# Tuning a minibinder against a bacterial putative N-acetyltransferase

Target sequence: MLIETPNLKIRPFQAEDLEAVYKYMSDTQVTYYLPEGTMTKSDVASFIADNQKAFAICNKNNGKLMGHIEFYAWFGDHTYEIGWAINPEFHRCGVAYEAAFAALKYGFQQLGIHRVIATAQPENKASYRLMEKLGMVREGHFRQCIPKGNGVWWDEYFYSMLAEDFKRPLVQER

Starting binder, 66 residues: RREQLAELRDSFYDEYVQAMFNLGLAIQEAKEAGDDERVARLEEEAEALYDRGDADFDEKYDAIMQ

Predicted starting complex, target first:
Amino acid sequence: MLIETPNLKIRPFQAEDLEAVYKYMSDTQVTYYLPEGTMTKSDVASFIADNQKAFAICNKNNGKLMGHIEFYAWFGDHTYEIGWAINPEFHRCGVAYEAAFAALKYGFQQLGIHRVIATAQPENKASYRLMEKLGMVREGHFRQCIPKGNGVWWDEYFYSMLAEDFKRPLVQER
Amino acid sequence: RREQLAELRDSFYDEYVQAMFNLGLAIQEAKEAGDDERVARLEEEAEALYDRGDADFDEKYDAIMQ
């Protein structure tokens, strides 16, 4: 919900976030791997009004919106799904990593959830590589599960992390 | 394996993530200032840092996963 990291603040969306979110969610490169495609301003207004699934990622010091994290109950209250979209101006800057790590920590340590899952298309190497950098493990390859239109179907890799995977073995285990 | 992946995750964070963030902010500041030479230099540095971090991660990750 409200999370602060060394560099970021993750917070609920505000109505004033519309233009900043629209800037990257209307970009065909950003939304290339999203089944829904680009968003209109009306789509963005609806998206940011829903405070249950997605949260703004902001620079902690100046408040600049850099993207968003999606983090929501996927199956029961014990398994959450995580996803992200980052404004291209901040790609390769560690923003997604830092935000996603903070969401994982919140989910496992504060919410006490058991499992987090994420999906990425095999062609989206940056996305699934980030899941691996976070310590997630690939559990599956789902064939032709995403309709892209005009008879084209995309696959998905399926990643997960258990609560025990997030925690390091305690030195105190003697 | 679980412990090795957690250690790799933490090492990658400690070694690369803060530096990547700092370069990203510097690039944004240079763009806002219209300093095209600084943008080009910083973008080259950021790409090199990203590539080094990615290669380092891949080598260690592959060793853990076989």

The binder's first helix lies along target Y97, F101 and the loop around C93. Its second helix faces target R92 and the charged helical patch of R129, E132 and K133. All structures and outcomes here come from computation, not measurement.

Each mutant is compared with the parent sequence, the best design so far. Mutations always refer to the binder.

## 1. Y13F and F21L

True or false: with Y13F and F21L, the binder is predicted to bind less well than the parent sequence. False; it does about as well, and the parent stays.

In the first helix, F13 still rests on target Y97, suggesting the hydroxyl is dispensable. L21 gives up target L8 and M66 but keeps N7, V95 and the backbone hydrogen bond to C93.

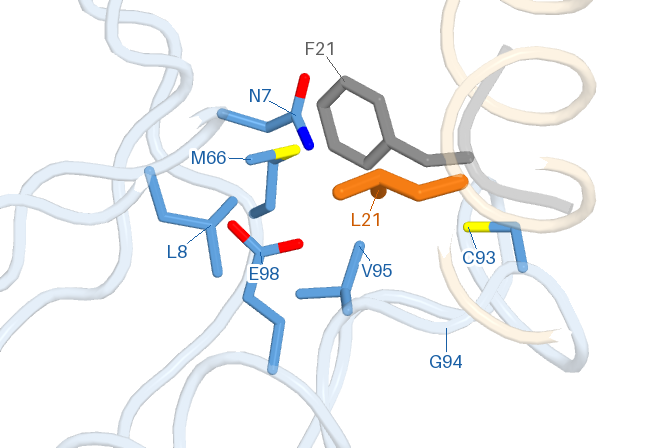
F21L near target N7, C93 and V95, with the old side chain gray, the new one orange and target residues blue. Throughout, dashed lines are the polar contacts of just the one model drawn; only those that persist from model to model count as bonds in the text.

## 2. F12W and Y61E

Is predicted binding diminished with F12W and Y61E? No, it is about level, and neither is kept.

W12, like F12, lies against target Y97 and K133. In the second helix, position 61 trades contact with target E132 for a salt bridge to R129. Binder R2 also loses its contacts, so gains and losses may cancel.

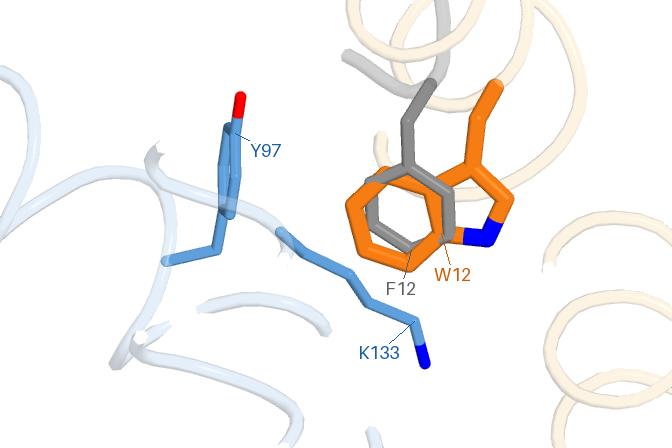
F12W beside target Y97 and K133.

## 3. R2N and R9I

Which is predicted to bind more tightly, the R2N/R9I mutant or the parent sequence? The parent.

Binder R2 forms a salt bridge with target E164, while R9 hydrogen-bonds to Y97 through a backbone atom and reaches F101, L134 and F166. Both replacements are shorter and uncharged, but the mutant has no reliable pose to show which matters.

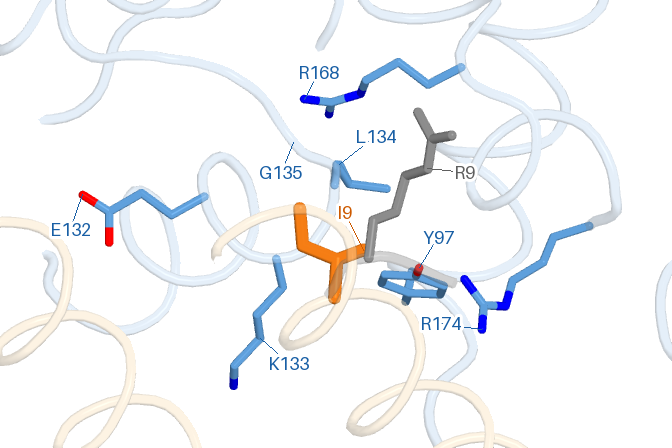
R9I near target Y97, L134 and R168.

## 4. Y50A and F57Y

What would you expect from Y50A with F57Y? Likely weaker binding.

In the parent's second helix, Y50 leans on target R92, and F57 on R129, E132 and K133. Losing one ring or adding a hydroxyl to the other could be responsible; the mutant's placement is too uncertain to say.

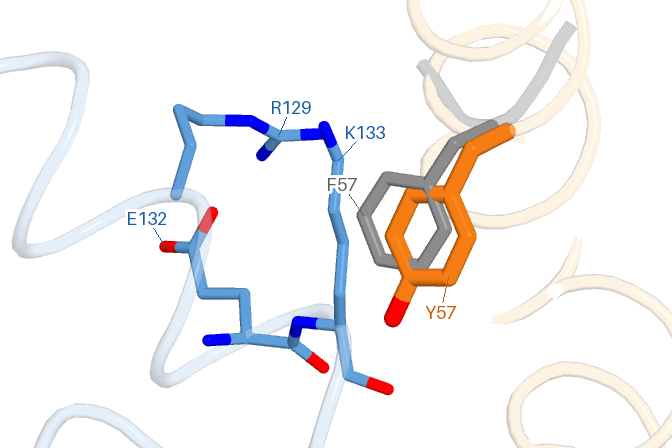
F57Y beside target R129, E132 and K133.

## 5. F12Y and E47D

True or false: F12Y with E47D lowers predicted binding. False; it improves, and this mutant becomes the parent sequence.

Y12 keeps a ring against target Y97 and K133. Binder E47 only grazes target R92, whereas the shorter D47 forms a salt bridge with it. That pairing is a plausible gain, though neither mutation is tested alone.

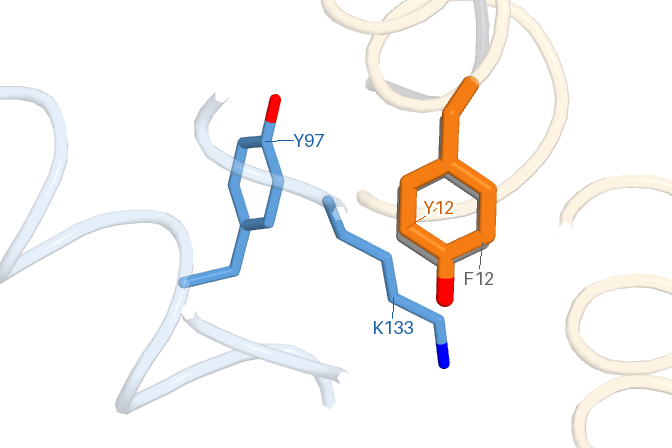
F12Y beside target Y97 and K133.

## 6. M20L and A46L

Is modelled binding diminished by M20L and A46L? No, it is enhanced, and both carry forward.

L20 maintains methionine's contact with target C93. From the other helix, L46 now reaches C93 too, where alanine has no steady contact. Together the leucines probably give this cysteine a snugger nonpolar cover.

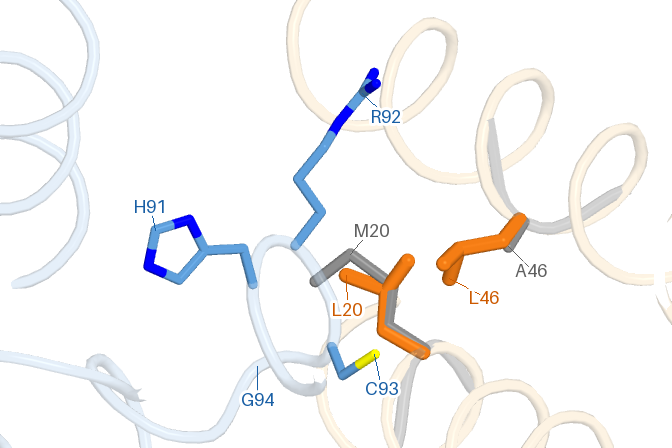
M20L and A46L near target R92, C93 and G94.

## 7. L20Y and E32D

Which should bind more tightly, the L20Y/E32D mutant or the parent sequence? The prediction favors the parent.

Y20 touches target C93 and G94, but binder L46 loses C93, perhaps crowded out by the ring. Position 32, in the first helix, has no lasting target contact either way, although aspartate may suit a helix less well.

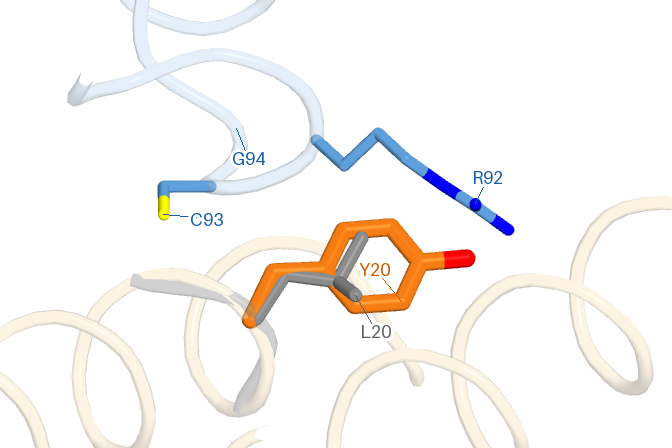
L20Y beside target R92, C93 and G94.

## 8. D10I

What would you expect from D10I? Weaker binding, according to the prediction.

In the parent's first helix, D10 forms a salt bridge with target R168. Isoleucine cannot pair with that charge and finds no steady partner. A new hydrogen bond from binder R9 to the backbone of target L134 apparently fails to compensate.

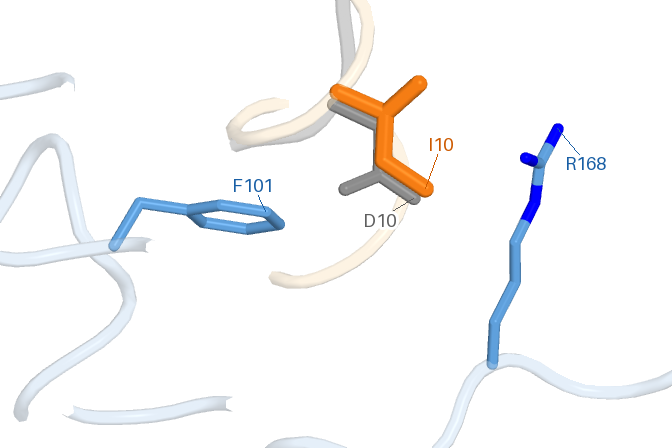
D10I near target F101 and R168.

## 9. Y61I

True or false: Y61I is predicted to weaken binding. True, and by a wide margin.

Y61 lies on target E132, whereas I61 touches K133. Binder L46 also loses target C93, and R9 switches its backbone partner from target F166 to L134. Since glutamate was tolerated here alongside F12W, this charged patch may prefer a side chain with a polar tip.

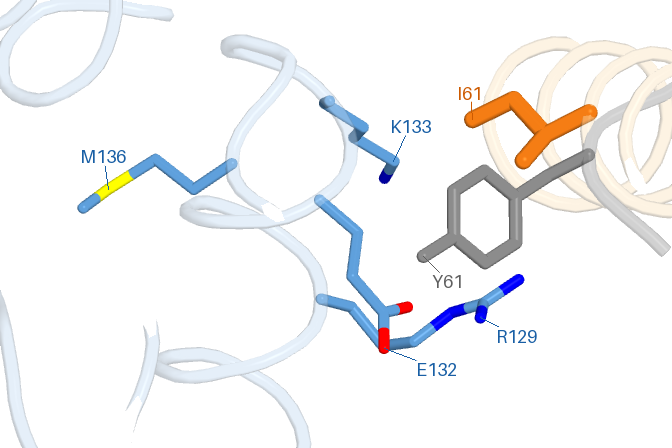
Y61I near target R129, E132, K133 and M136.

## 10. D58G

Is predicted binding diminished by D58G? No, it is enhanced, and G58 joins the parent sequence.

Glycine abandons a salt bridge and hardly reaches target R129. However, binder F57 regains contact with R129, Y12 hydrogen-bonds to target K133, and L46 meets target R92. Removing the aspartate may free R129 to settle against the F57 ring.

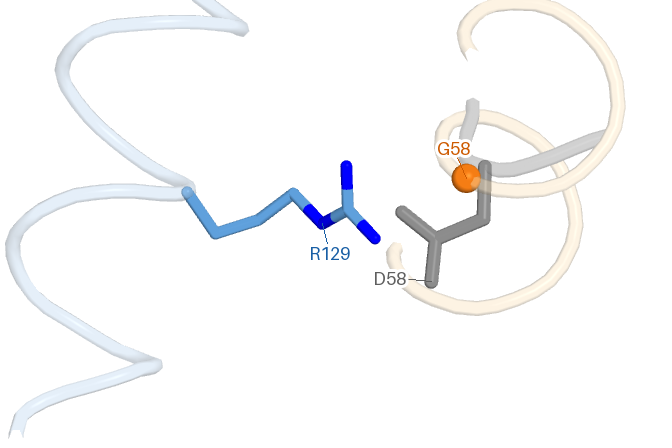
D58G beside target R129.

## 11. L20N and D51F

Which has the tighter predicted binding, the L20N/D51F mutant or the parent sequence? The parent does.

N20 keeps target C93 and adds a hydrogen bond to the R92 backbone. In the second helix, F51 replaces a salt bridge to R92 with simple packing, and binder L46 loses R92. Either the lost charge or the more polar position 20 could be the cost.

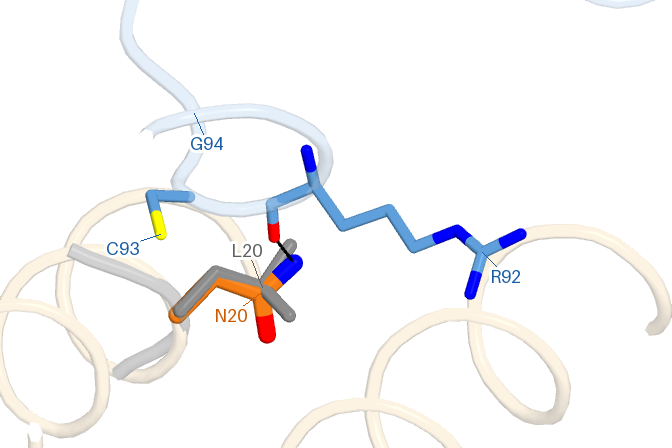
L20N beside target R92, C93 and G94.

## 12. R9K

What would you expect from R9K? Probably weaker binding.

Lysine keeps the charge and the contact with target L134, but loses F101 and the hydrogen bond to Y97. Arginine's length and flat guanidinium group seem to matter, even with positive target R168 nearby. This also fits the earlier mutant containing R9I.

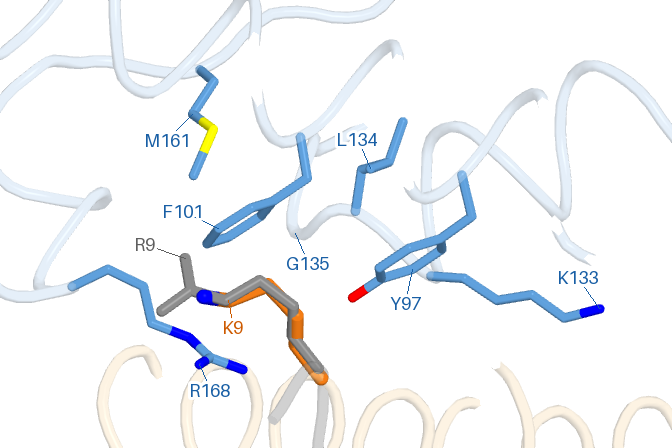
R9K near target Y97, F101, L134 and R168.

## 13. Y13L and D54N

True or false: Y13L with D54N reduces predicted binding. True, and sharply.

L13 keeps target Y97 and adds F101, but lacks the ring shared by Y13 and the tolerated F13. N54 turns a salt bridge to target K133 into a hydrogen bond. Binder D51 also loses its bridge to target R92, and F57 loses R129. The two mutations' effects cannot be separated.

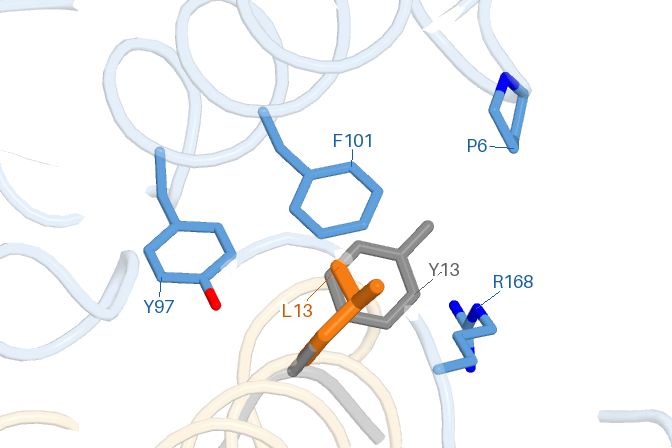
Y13L near target P6, Y97 and F101.

## 14. Y50K and F57S

Is computed binding diminished by Y50K and F57S? Yes, greatly.

No dependable pose emerges, so the explanation is inferred from the parent. Lysine would put a positive charge by target R92, and serine would remove the ring covering target R129, E132 and K133.

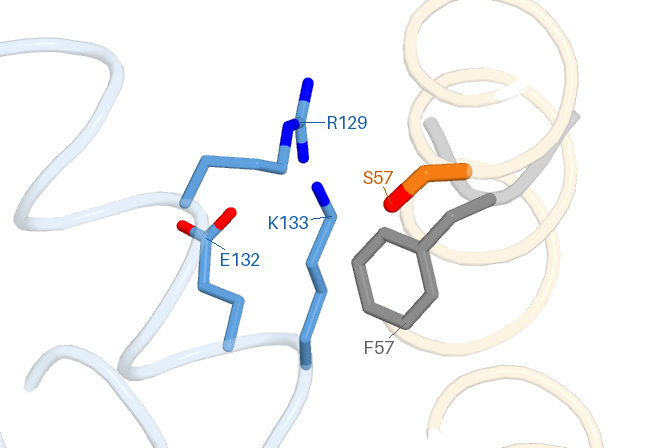
F57S, laid onto the earlier design's pose, beside target R129, E132 and K133.

## 15. V39R

Which is predicted to bind more tightly, the V39R mutant or the parent sequence? Neither; they look equivalent, and the parent stays.

Position 39, in the second helix, makes no steady target contact as valine or arginine, which probably explains the indifference.

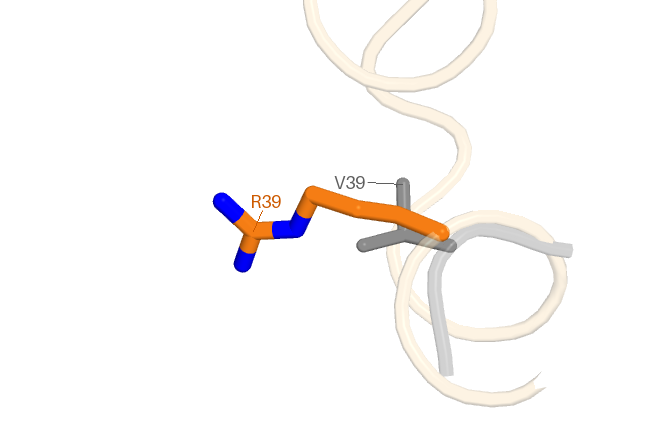
V39R, with no target residue close enough to draw.

## 16. E59R

What would you expect from E59R? Roughly unchanged predicted binding, so the parent stays.

Neither side chain at this second-helix position holds on to the target, so the reversed charge apparently has little to act on.

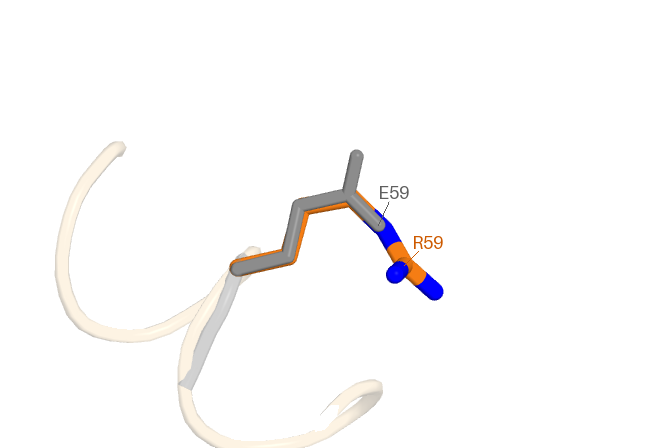
E59R, with no target residue near enough to show.

## The best design

Mutant 10 is the best overall, carrying F12Y, M20L, A46L, E47D and D58G. Its interface is confidently modelled, and its predicted binding is far better than the starting binder's.

Final sequence: RREQLAELRDSYYDEYVQALFNLGLAIQEAKEAGDDERVARLEEELDALYDRGDADFGEKYDAIMQ

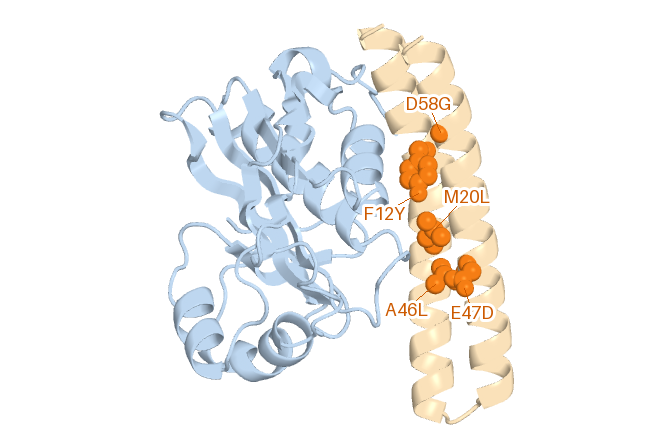
The final complex, with the target pale blue, the binder pale orange and side chains that differ from the start as orange spheres.

## What this target wants

Along the first helix, the predictions favor arginine at binder position 9 against target F101 and L134, an acid at 10 for target R168, and aromatic rings at 12 and 13 against target Y97. Around target C93 they favor leucines at 20 and 46, with phenylalanine or leucine at 21.

Along the second helix, they favor Y50 and acids at 47 and 51 around target R92, an acid at 54 for target K133, and F57 and Y61 on the patch around target E132. Much of this rests on paired mutations. Glycine does better than aspartate at 58, so not every salt bridge is worth keeping.

The predictions argue against lysine at 9 and isoleucine at 10 or 61. More tentatively, they disfavor tyrosine or asparagine at 20, neutralizing 51 or 54, and stripping the rings from 13, 50 or 57.